Interviewer: Which surface does this minibinder cover on its target, the Helicobacter thiamine biosynthesis protein ThiS?

The target sequence is MHNETLEKIQILLNGQVYETYSCTITELLGELKINKNIALARNSRVVHAKEWDSVKLEKDDEIEILHFVGGG

The starting binder is SSVRILDLSNHENWTKSQWNQFKEKFEKNPRLVAKMFLQVGSKEAIEILARLVQKLGLSEEAREEVREVLRRYREENPDEEFVDFLLEQIQ

Designer: It covers exposed strands and neighbouring loops. The binder's opening loop runs beside target His67, while its second helix lies across target Ala39, Ala41, Leu66 and Phe68. Every structure and outcome here is computed, and none is measured.

Interviewer: I can only afford candidates that improve binding. Does D7L+S9M+N10T+Q39L qualify?

Designer: Binder Asp7 hydrogen-bonds to the backbone of target Val69, and Gln39 to that of target Leu40 and Val47. Binder Ser9 grazes the target, and Asn10 makes no stable contact. It doesn't qualify: predicted binding goes down. The pose shifts, and binder Leu8 loses its contacts. Neither new leucine side chain can hydrogen-bond, which may contribute.

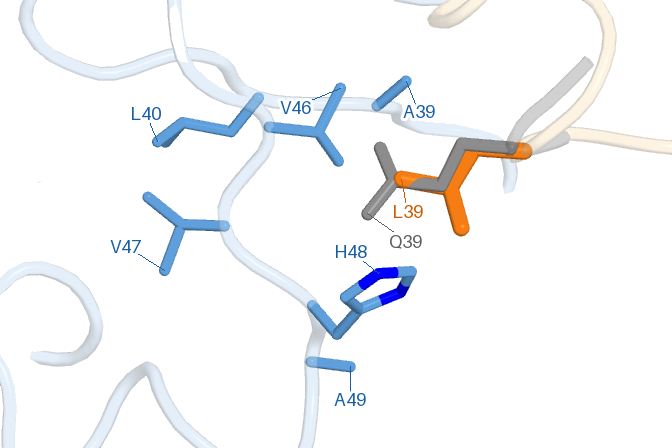
Q39L near target Ala39, Val47 and His48, with the old side chain gray, the new one orange and target residues blue. Each close-up shows one of several predicted models, with close polar atoms joined by dashes; the text follows the consensus of the predictions, so the two can differ.

Interviewer: Is R4K+I5V+S9A+I48F a favourable change?

Designer: Binder Ile5 rests on target Ile65 and His67, and Ile48 on target Phe68; binder Arg4 and Ser9 only brush the surface. The prediction is neutral. Binder Leu6 gains backbone bonds to target Ile65 and His67, but Asp7 lets go of target Val69 and the new Phe48 finds no lasting contact. Gains and losses may cancel.

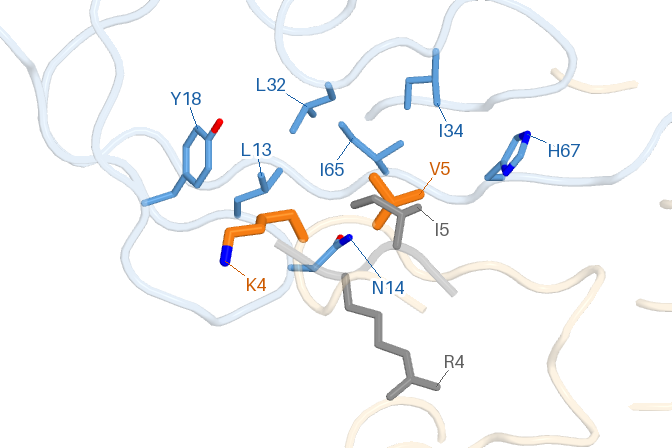
I5V and R4K near target Leu13, Tyr18, Ile65 and His67.

Interviewer: How does Q39Y alter the interaction?

Designer: Besides its backbone bonds, binder Gln39 lies against target Ala39 and Val46. The modelled interaction is enhanced, so this becomes the best design so far. Tyrosine keeps that packing, adds target His48 and hydrogen-bonds to the backbone of target Ala49. A broad ring with a polar tip seems to suit this partly polar patch.

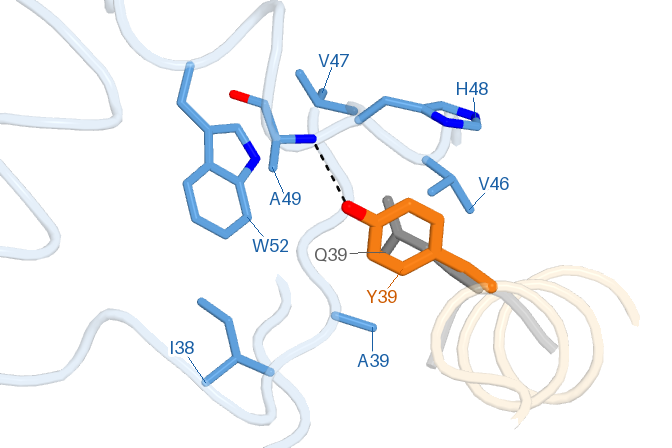
Q39Y near target Val46, His48 and Ala49.

Interviewer: Would K25R make the binder better?

Designer: Binder Lys25 forms a salt bridge with target Glu64 and a hydrogen bond with target Asn14. Probably yes: predicted binding improves, and the replacement stays. Arginine preserves both, leans on Asn14 and bonds to the backbone of target Ile65. Its branched, charged end can reach several partners at once, which likely helps.

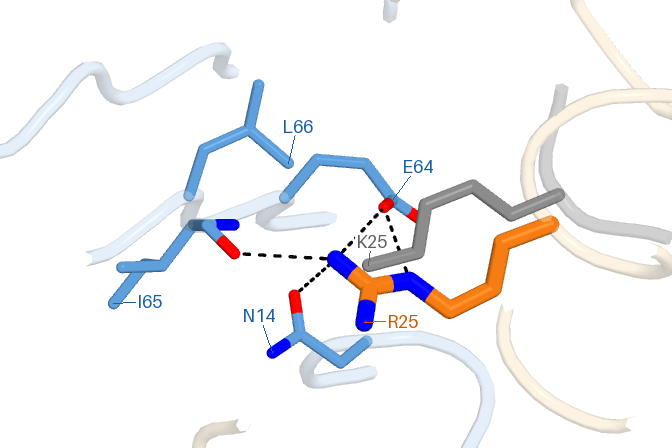
K25R near target Asn14, Glu64 and Ile65.

Interviewer: Does L6D+R25E+M36A+V40L outperform the best design so far?

Designer: Binder Arg25 holds that polar cluster, and Leu6 skims target His67. Binder Met36 spans target Ala39 to Ala41 and Glu64 to Leu66, while Val40 meets target Ala39 and Phe68. It is predicted to underperform by a wide margin. No reliable pose emerges, so there are no contacts to read. Reversing a charge and shrinking a central side chain are both plausible causes.

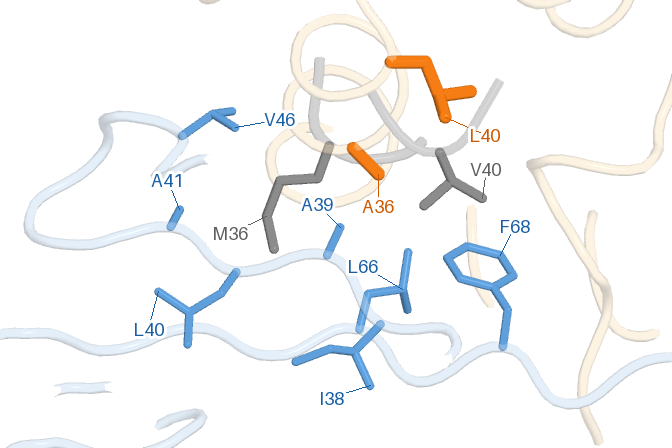
M36A and V40L near target Ala39, Leu66 and Phe68.

Interviewer: Does V3A+S9P+M36Y+F37Y improve affinity?

Designer: Binder Val3 touches target Leu13 and Tyr18, Ser9 is peripheral, Met36 is central, and Phe37 covers target Leu66 and Phe68. No, predicted affinity drops. In a different pose, binder Ala3 and Tyr37 have no stable partners, and Tyr36 reaches only target Ala39 and Phe68. Rigid, hydroxyl-bearing rings may fit this greasy centre poorly, though no replacement is isolated.

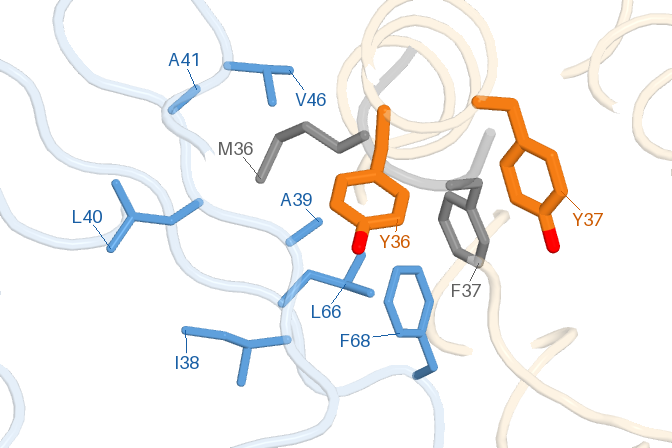
M36Y and F37Y near target Ala39, Leu66 and Phe68.

Interviewer: Does S9N qualify as an improvement?

Designer: Binder Ser9 lightly brushes target His67 through Gly70. It doesn't: computed binding is flat, so serine stays. Asparagine meets target Phe68 and bonds to the backbone of target Val69, but a bond at this edge may do little more than replace one to water.

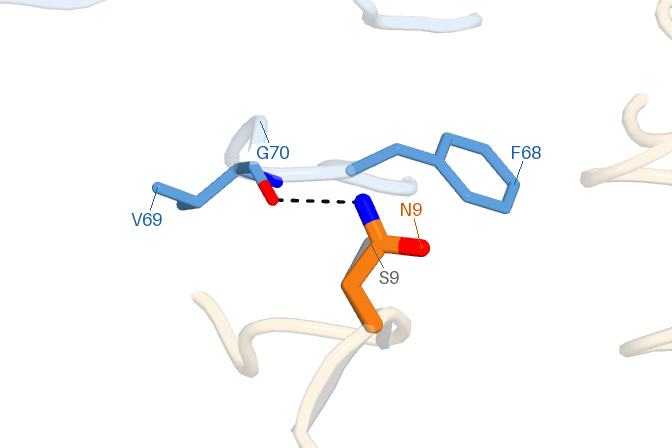
S9N near target Phe68, Val69 and Gly70.

Interviewer: Is the reversion Y39Q favourable?

Designer: Binder Tyr39 extends over target Ala39 and Val46 to His48 and Ala49. No, it is predicted to be unfavourable. Glutamine bonds to the backbone of target Val47 but gives up His48 and Ala49, supporting the idea that tyrosine's reach matters.

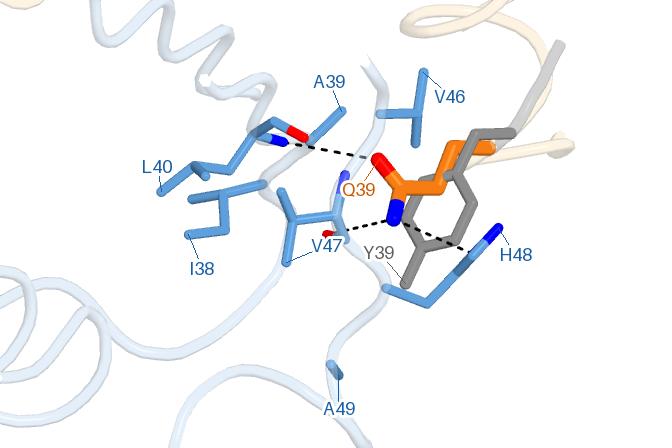
Y39Q near target Val47, His48 and Ala49.

Interviewer: What does L6F do to the interaction?

Designer: Binder Leu6 has only glancing contact with target His67. The modelled interaction stays about as strong, and leucine remains. Phenylalanine pairs with His67 through its backbone, while binder Asp7 and Arg25 lose hydrogen bonds. The ring itself appears to add nothing.

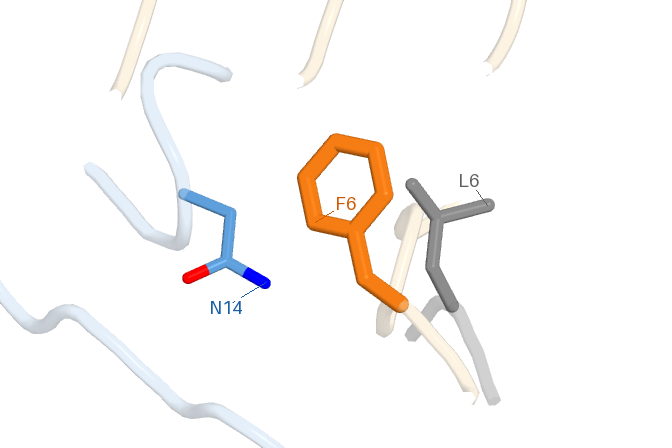
L6F near target Asn14.

Interviewer: Would R25E alone make the binder better?

Designer: Binder Arg25 engages target Asn14, Glu64 and Ile65. Probably not; the prediction is far worse. Glutamate still touches Asn14, but the salt bridge and hydrogen bonds vanish, and its negative charge sits near Glu64. Repulsion is a likely cause, and this replacement could explain much of the earlier loss of a reliable pose.

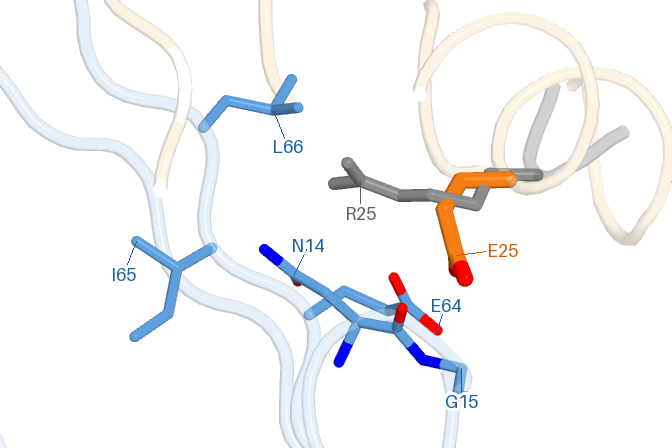
R25E near target Asn14, Glu64 and Ile65.

Interviewer: Does F22W outperform the best design so far?

Designer: Binder Phe22, in the first helix, rests against target Leu66. No, it underperforms in the prediction. Tryptophan touches the same leucine, so the contacts leave the decline unexplained.

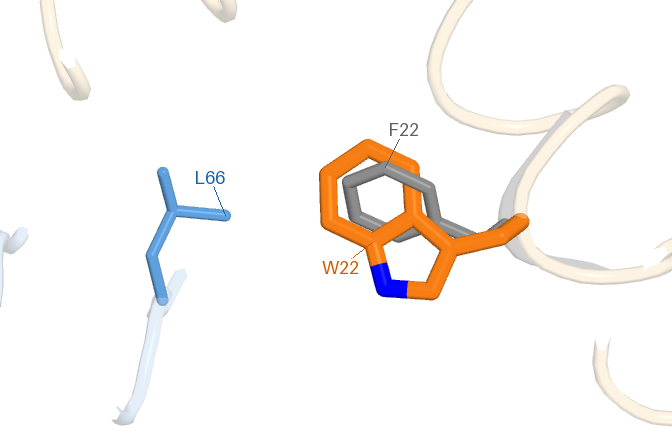
F22W near target Leu66.

Interviewer: Does S2N+L8M+N10D+L87I improve affinity?

Designer: Binder Leu8 sits on target Leu66 and Phe68 and pairs its backbone with target His67. Binder Ser2 grazes target Gln16, while Asn10 and Leu87 lack stable contacts. Yes, predicted affinity improves, and the whole set carries forward. Methionine keeps leucine's contacts, and the other new residues have no steady partners. Binder Lys28 gains a salt bridge to target Glu62, though Ile48 leaves target Phe68. No single replacement can take the credit.

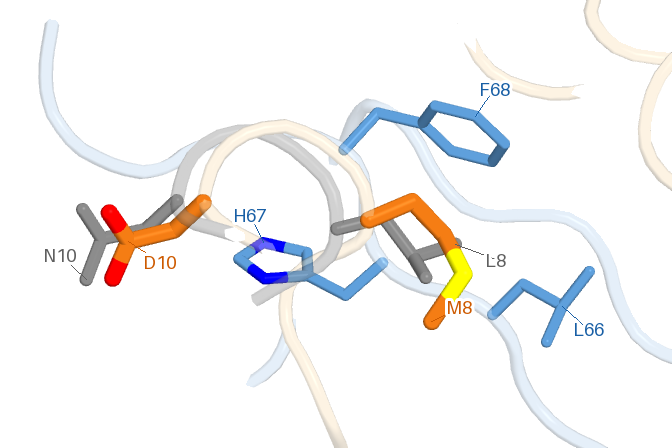
L8M and N10D near target Leu66, His67 and Phe68.

Interviewer: Does V33F+K35E+E44S+E88K earn a place in the budget?

Designer: Binder Val33 just reaches target Leu66, and Lys35 just reaches target Val46; binder Glu44 and Glu88 hold nothing on the target. It does: computed binding goes up, making this the best design so far. Binder Phe33 now lies against target Glu64 and Leu66, although the Lys28 salt bridge disappears. The other replacements add no contacts. The ring may fill spare room, but its contribution isn't isolated.

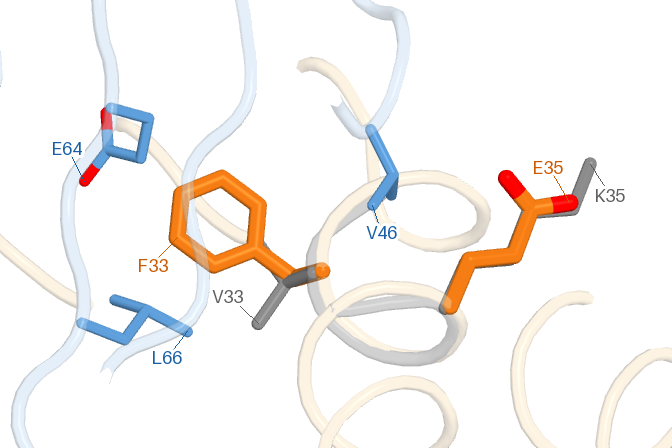
V33F and K35E near target Val46, Glu64 and Leu66.

Interviewer: Is M8F+F22M+R25M+M36L favourable?

Designer: Binder Met8 and Met36 flank target Leu66, Phe22 now only grazes it, and Arg25 pairs with target Glu64. No, it is predicted to be strongly unfavourable. Binder Phe8 keeps the old contacts, Met22 has no stable ones, and Leu36 trades target Glu64 for Val46. Binder Met25 merely touches target Asn14. Losing the salt bridge probably hurts even without repulsion, though the other replacements may share the blame.

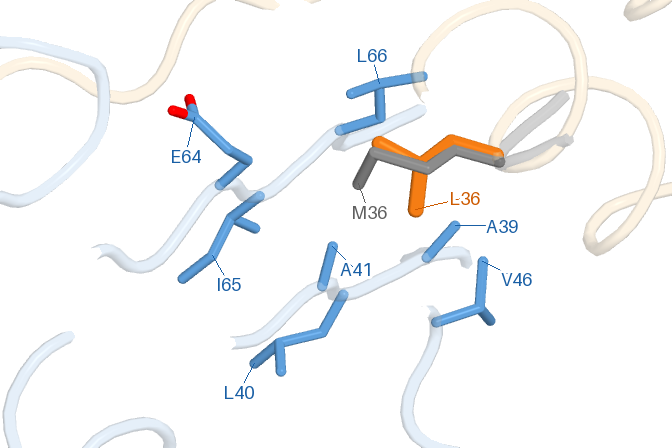
M36L near target Ala39, Val46, Glu64 and Leu66.

Interviewer: How does S9N alter the interaction in this newer background?

Designer: Binder Ser9 skims target His67, Phe68 and Val69. The predicted interaction is essentially unaltered, and serine stays. Asparagine only brushes the same stretch and the glycines beyond, again suggesting little to gain from this replacement.

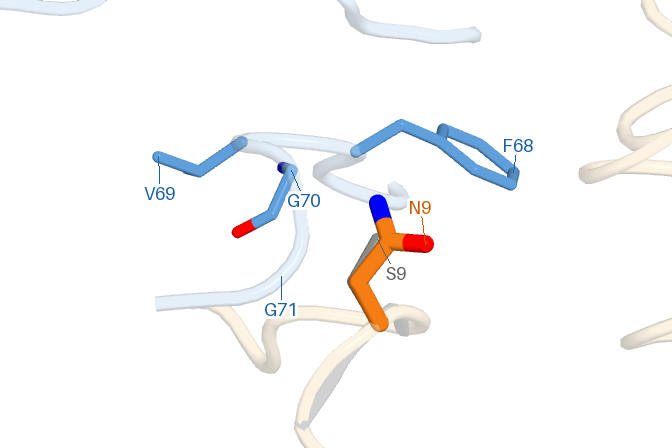
S9N near target Phe68, Val69, Gly70 and Gly71.

Interviewer: Would V3N make the binder better?

Designer: Binder Val3 no longer has a steady partner on the target. Probably not; the prediction looks unchanged. Asparagine finds none either, which likely explains the indifference.

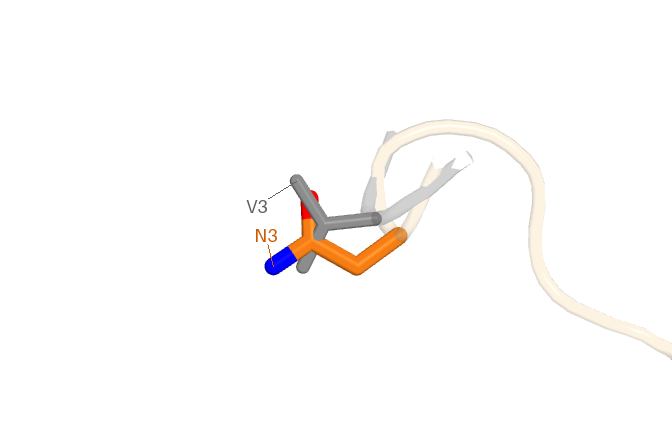
V3N, with no target residue close enough to be drawn.

Interviewer: Which design comes out best overall?

Designer: The one combining Q39Y, K25R, S2N+L8M+N10D+L87I and V33F+K35E+E44S+E88K. It is predicted to bind far better than the start, with a confidently modelled interface.

Its sequence is SNVRILDMSDHENWTKSQWNQFKERFEKNPRLFAEMFLYVGSKSAIEILARLVQKLGLSEEAREEVREVLRRYREENPDEEFVDFLIKQIQ

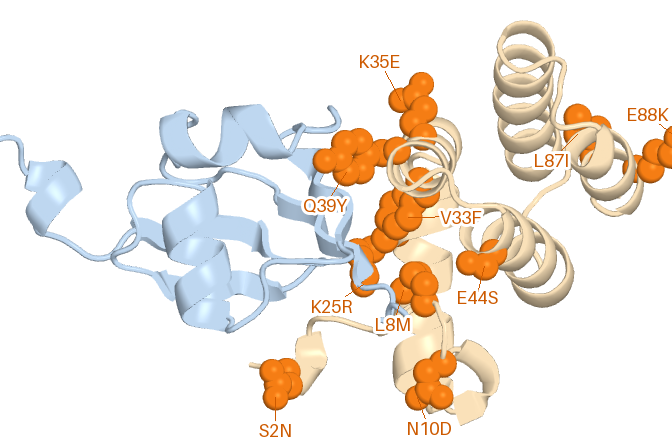
The whole final complex, with the target pale blue, the binder pale orange and side chains that differ from the start as orange spheres.

Interviewer: What does this target want from a binder?

Designer: The predictions favour arginine at binder position 25, facing target Glu64 and Asn14, and tyrosine at 39, reaching target His48 and Ala49. Single replacements support both. They also favour a nonpolar centre, though that evidence comes from combined changes: binder Met8, Phe33, Met36, Phe37 and Val40 cover the patch around target Leu66 and Phe68, with binder Leu32 alongside on target Ala41. Binder positions 6 and 8 pair their backbones with target His67, and Asp7 bonds to target Val69.

The predictions argue against glutamate at binder position 25, glutamine at 39 and tryptophan at 22. Every candidate that replaces binder Met36 also fares worse, always alongside other changes, so keeping that flexible, nonpolar side chain is the cautious choice.